Client: What stands out at this site on muconolactone delta-isomerase from Mycobacteriaceae?

Consultant: A tryptophan on the target's sheet, lying against the first helix of a 68-residue minibinder. A binder strand also pairs with a target strand nearby. All structures and binding changes here come from a prediction model, with nothing measured at the bench.

Client: The target sequence is MSSIGFVVPVPAGKEQADREWMSALDGEKRAEYLTEWKKAGFKHHTVWQQQTPNGTVDIVYLEADDIPTAMQAVTSSDSPFHQWFRERVRDVHDLDLTQQNPPTPTLLHDASF

The starting binder is HERRRLSREQIPALLLALAEEKFAAAGITDLQAPAPDGTPTLPVLVVRFDEEDETRPTATVYRLPRRR

Here is the predicted structure of the unmutated complex.
């Protein structure tokens, strides 16, 4: 069992839309979500929305037996649910999880302990 | 050995504290503002947890491209 966390900005004006699409996972999208995310290997998924002095963020926590494998489904699967999920991320966070980018992201900071 | 885990209350507190520290270290003070050079990016914190001990995370800030 492995885990990963994210802190992702919510652009101003998208806070309510962010809450609504998360609620869809408990409503109209619940069956697809449970089926597809269990198939991908996720064991737990929690999202908090938090206002901070620097802006609003989503705090995301995920558990899976193999995080890299499970995340590949979120970024790359052609299933209708995963496509819908990526479309919601694009709409709410202005991020494209499928975009073919240069192979190396810009590392801003890295610390080891 | 049992994997040391964070509680549901500890997780968001830890992630927020790491974000405050790492965003500040990267010079990021307003998440709603564009990058200083006007480039449309978003700072995202990624936190990787130690497989044996969730209290020992590694945190990295990425600037990801924004969609219009």
């Amino acid at each position: 069992m492995s885990s990963i966390g994210f802190v992702v900005p919510v652009p101003a004006g998208k806070e309510q839309a962010d809450r609504e699409w998360m609620s869809a996972l408990d409503g109209e999208k619940r069956a697809e979500y449970l089926t597809e995310w269990k198939k991908a290997g996720f064991k737990h998924h929690t999202v908090w929305q938090q206002q901070t002095p620097n802006g609003t963020v989503d705090i995301v926590y995920l558990e899976a037996d193999d995080i890299p494998t499970a995340m590949q489904a979120v970024t790359s699967s052609d299933s209708p649910f995963h496509q819908w999920f990526r479309e919601r991320v694009r709409d709410v966070h202005d991020l494209d999880l499928t975009q073919q980018n240069p192979p190396t992201p810009t590392l801003l900071h890295d610390a080891s302990f | 050995h049992e994997r040391r885990r964070l509680s549901r209350e500890q997780i968001p507190a830890l992630l927020l504290a790491l974000a405050e520290e790492k965003f500040a270290a990267a010079g990021i003070t307003d998440l709603q503002a564009p990058a200083p050079d006007g480039t449309p990016t978003l700072p995202v914190l990624v936190v990787r947890f130690d497989e044996e001990d969730e209290t020992r995370p590694t945190a990295t800030v990425y600037r990801l491209p924004r969609r219009r």

What does the first round's binder mutation, Q32D, do?

Consultant: Predicted binding is stronger. Q32, in a loop, rests against target P11, whereas aspartate hydrogen-bonds to the backbone of target A12. A short carboxylate is a good acceptor for a backbone NH, which may explain the gain. This design becomes the current lead.

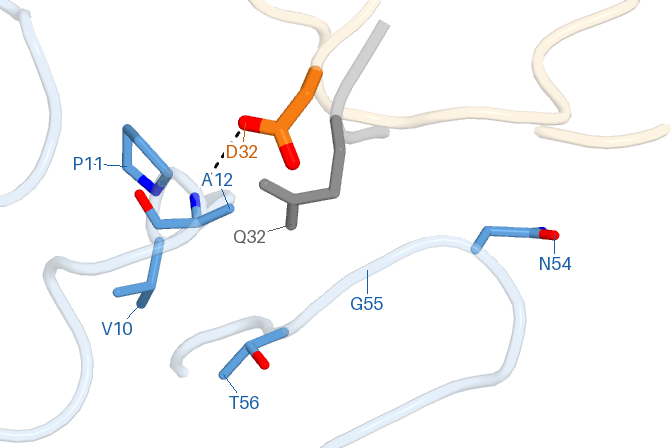
Q32D near target P11 and A12, with the old side chain gray, the new one orange and target residues blue. Only one of the repeated predictions is pictured each time, with dashes for its possible hydrogen bonds; a bond that most other predictions lack is treated as absent in the text.

Client: What about R5T with I11V?

Consultant: Predicted affinity hardly moves, so the lead stays. Threonine gives up the loop's salt bridge to target E63, and binder E54 loses its hydrogen bonds but also its unfavorable proximity to E63. In the helix, the smaller valine still covers target W48 and Y61.

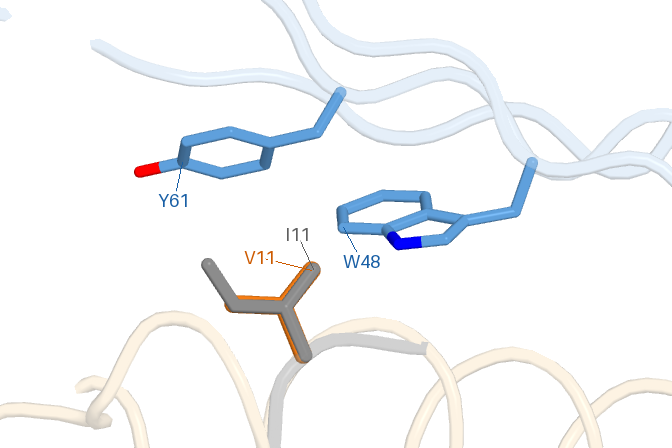
I11V beside target W48 and Y61.

Client: And P65R, in the second strand?

Consultant: The model sees no real difference, and it is not kept. Both residues hydrogen-bond to target Q100 through their backbone, so the side chain probably matters little.

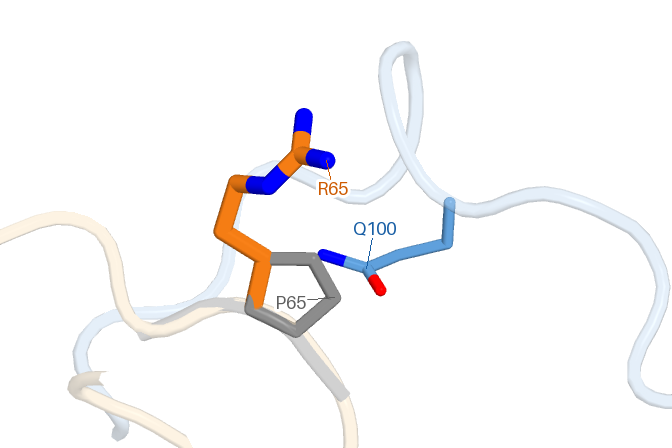
P65R beside target Q100.

Client: Suppose R67D reverses a charge in the tail?

Consultant: Predicted binding is about the same, leaving the lead in place. The backbone hydrogen bond with target D94 survives. Aspartate gains a salt bridge to target R90 but sits near the like charge of target D96, and the two effects may cancel.

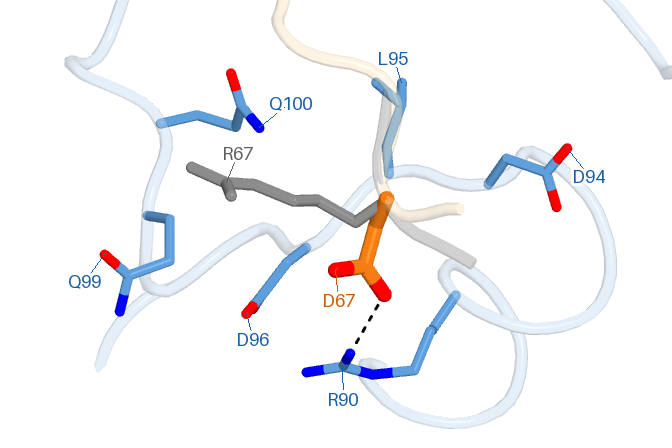
R67D among target R90, D94, L95 and D96.

Client: How does L45F fare?

Consultant: It is predicted to bind far worse and is dropped. L45, in the paired strand, bonds backbone to backbone with target V7 and packs against it. Phenylalanine does both too, so those contacts don't explain the loss. The ring may simply be too bulky here.

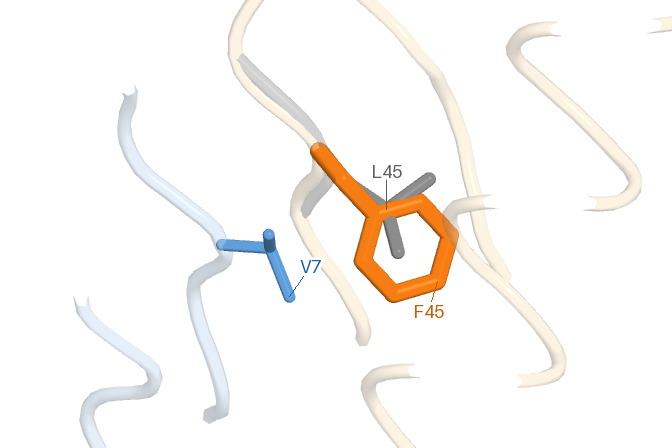
L45F against target V7.

Client: What happens with R5I alone?

Consultant: Predicted affinity holds level, and the lead is unchanged. Isoleucine makes no lasting target contact, and binder E54 again loses its hydrogen bonds and moves from target E63. The R5 salt bridge to E63 looks dispensable.

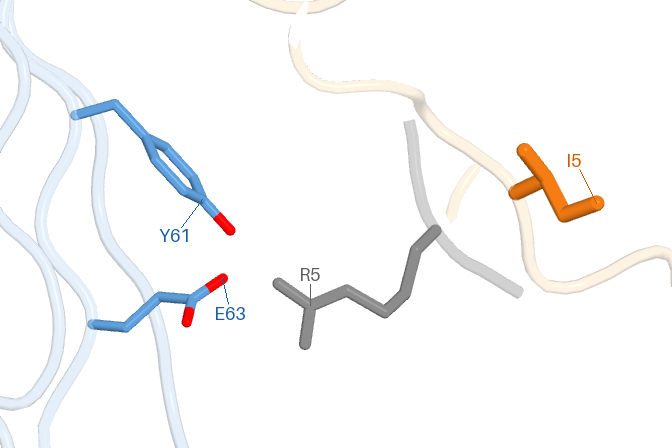
R5I near target Y61 and E63.

Client: And L45N?

Consultant: Predicted binding is weaker, so leucine stays. Asparagine preserves the backbone pairing but stops packing on target V7. Taken with phenylalanine, this suggests the position needs a nonpolar side chain of moderate size.

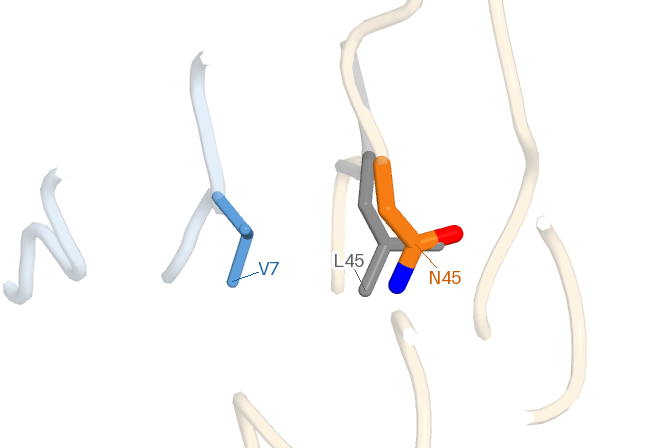
L45N against target V7.

Client: What does F49N do, farther along that strand?

Consultant: It is predicted to destabilize the complex and is set aside. The phenyl ring lies against target S3, I4 and Y61, while asparagine only grazes S3. Lost nonpolar coverage is a plausible cause, though binder D32 and E54 also lose hydrogen bonds.

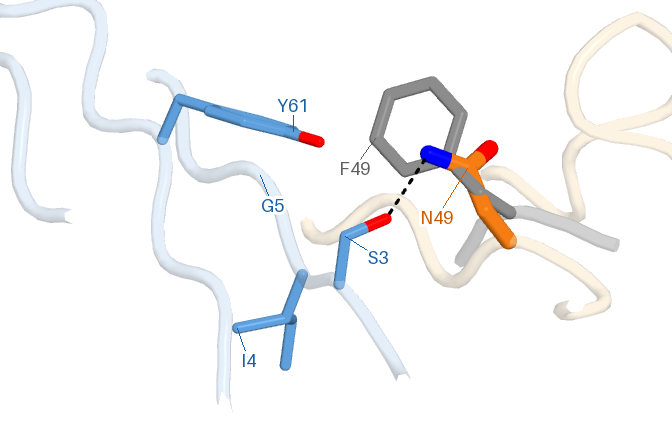
F49N near target S3, I4 and Y61.

Client: How about D32V with R48I?

Consultant: Predicted affinity decreases, and neither is kept. Valine touches target P11 but cannot replace aspartate's hydrogen bond to target A12. In the strand, isoleucine trades arginine's hydrogen bond to the backbone of target P103 for packing on target I4 and P105. Losing D32 would fit the first round, but either mutation could be responsible.

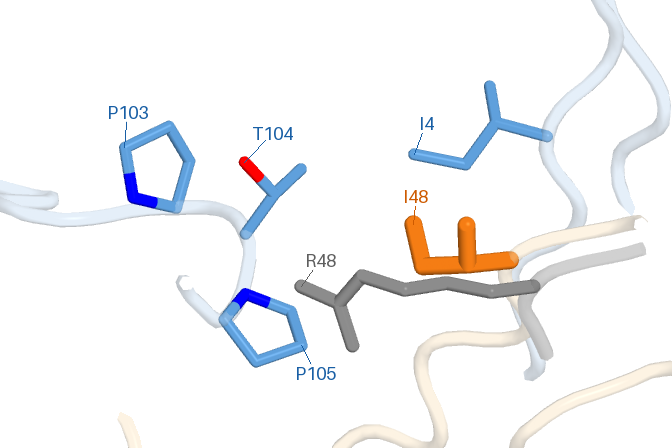
R48I near target I4, P103 and P105.

Client: And P12V with Y62H?

Consultant: The pair leaves predicted binding essentially unchanged and is not adopted. In the helix, valine keeps proline's contact with target W48 but loses target I59, which binder L16 picks up. Binder R8 also replaces I11 against W48. In the second strand, histidine gives up tyrosine's contact with target P103.

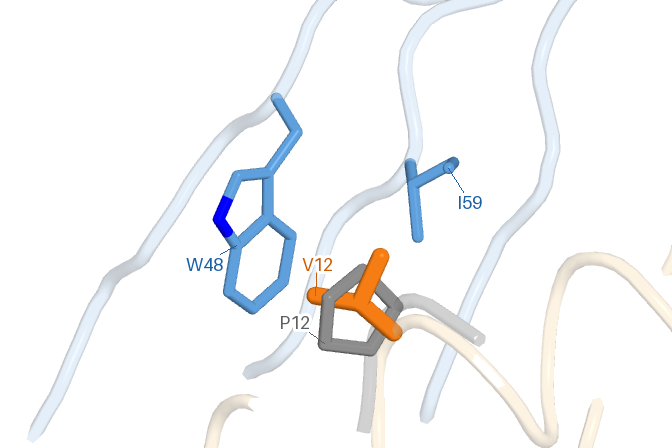
P12V near target W48 and I59.

Client: What comes of F49R?

Consultant: By the model, it is less likely to bind, so phenylalanine remains. Arginine makes a backbone hydrogen bond with target S3 but loses the ring's packing, and binder V47 no longer rests on target G5. As with asparagine, a polar side chain seems a poor cover for this patch.

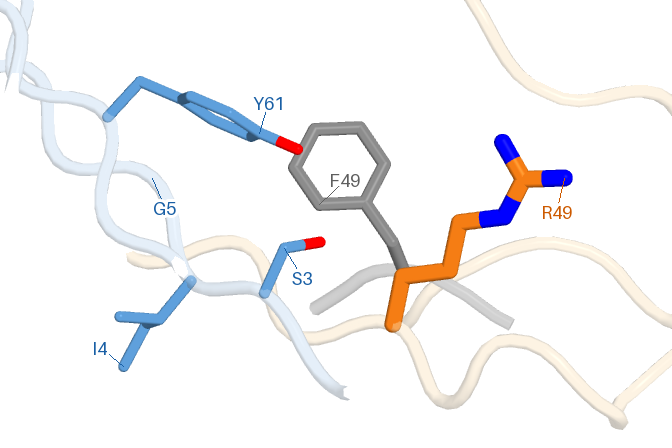
F49R near target S3, I4, G5 and Y61.

Client: What about L15W with F49I?

Consultant: Predicted affinity is roughly the same, and the lead stands. Isoleucine retains the packing on target S3, I4 and Y61. In the helix, tryptophan keeps leucine's contacts with target G5 and I59 and reaches Y61 as well. Position 49 may need only to be nonpolar, although the tryptophan could be compensating for a loss.

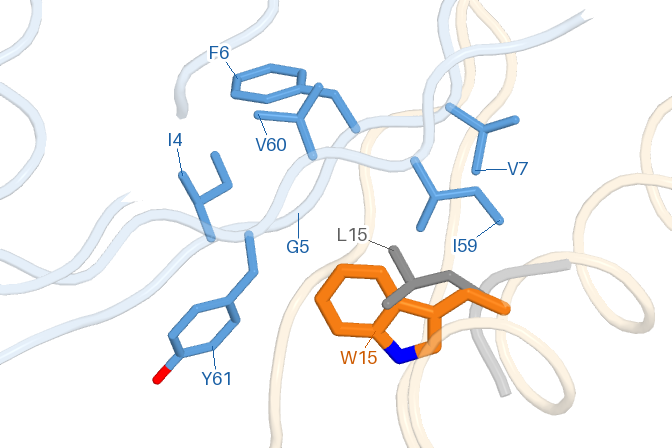
L15W near target G5, I59 and Y61.

Client: And R5E with R66N?

Consultant: Together they are predicted to bind worse and are discarded. Glutamate loses the salt bridge to target E63. In the tail, asparagine still touches target D94 but has no charge to pair with it. The neutral replacements at position 5 point toward R66 as the cause, but an acid near E63 could carry its own cost.

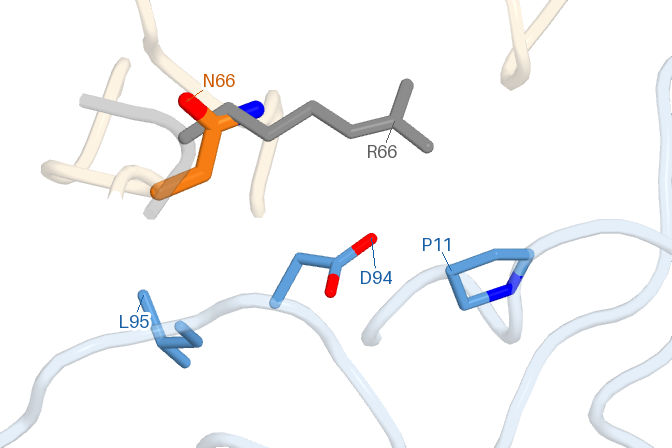
R66N near target P11, D94 and L95.

Client: How do E2P and P12A fare together?

Consultant: They are predicted to stabilize the complex, and this design becomes the current lead. Position 2, in the opening loop, has no steady target contact before or after. Alanine stays on target W48 and leaves target I59, while binder R8 moves onto W48 and L16 onto I59. Those shifts also accompany P12V, so they don't explain the gain. Alanine generally suits a helix better than proline or valine, but neither mutation can be credited alone.

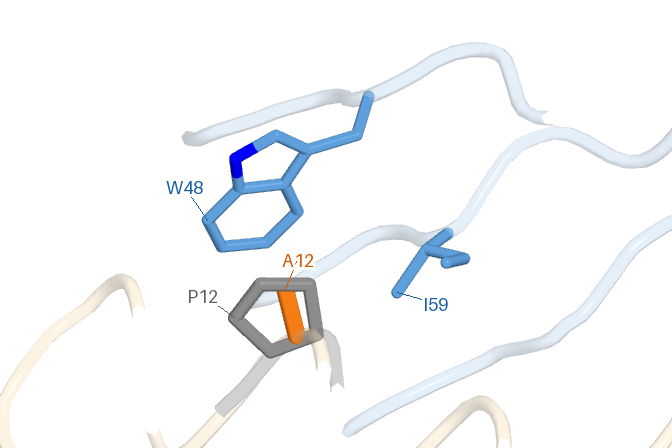
P12A near target W48 and I59.

Client: What does R66W do to that lead?

Consultant: Predicted binding weakens, so arginine stays. R66 touches target P11 and forms a salt bridge with target D94, whereas tryptophan merely lies against D94. This single change supports the inference that positive charge matters here.

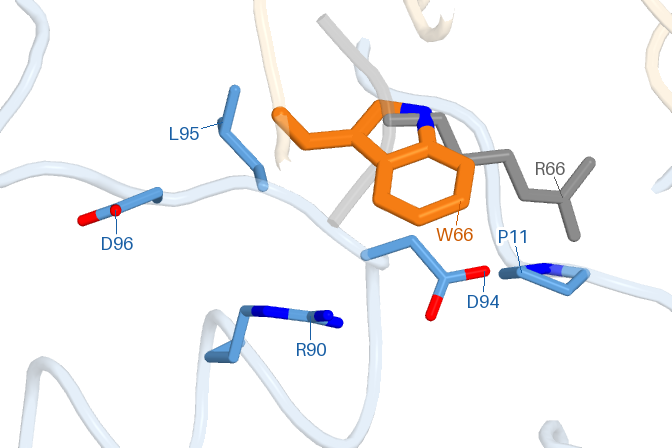
R66W near target P11 and D94.

Client: And R67M?

Consultant: Predicted affinity is little changed, and it is not carried forward. Methionine keeps the backbone bond with target D94 and the contact with D96, adding packing on target R90, D94 and L95. Since arginine, aspartate and methionine fare alike, the backbone probably does the work.

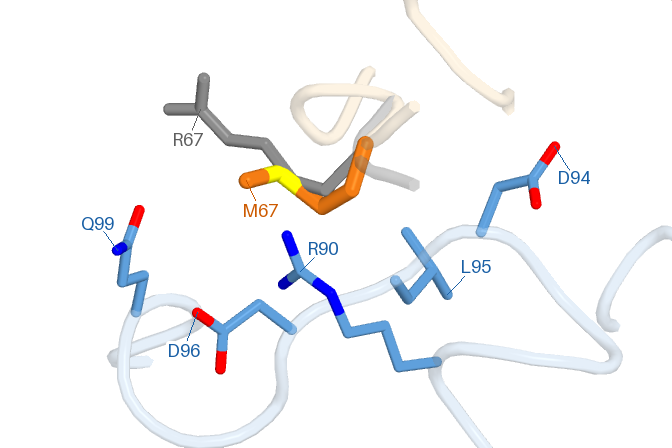
R67M among target R90, D94, L95 and D96.

Client: Which design is best overall?

Consultant: The one carrying E2P, P12A and Q32D. It is predicted to bind far better than the start, and the model is confident of its interface. Its sequence is HPRRRLSREQIAALLLALAEEKFAAAGITDLDAPAPDGTPTLPVLVVRFDEEDETRPTATVYRLPRRR

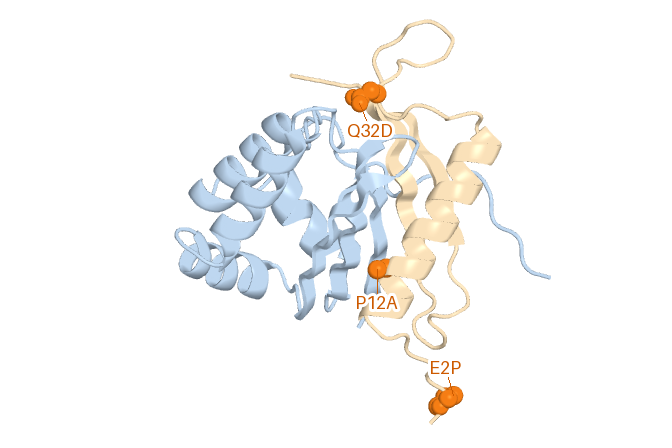
The final complex, with the target pale blue, the binder pale orange and side chains that differ from the start as orange spheres.

Client: So what does this target want from a binder?

Consultant: The predictions favor a strand paired with target G5 and V7 through binder V47 and L45, with leucine at 45 and a sizable nonpolar side chain at 49 against target I4 and Y61. Beside it, a helix covers target W48, I59 and Y61, with alanine at 12 favored in combination with proline at 2. At the edges, they favor aspartate at 32 for the backbone of target A12 and arginine at 66 for target D94. Binder positions 5, 65 and 67 tolerate the single replacements tried. The predictions argue against phenylalanine or asparagine at 45, polar side chains at 49, and giving up the positive charge at 66.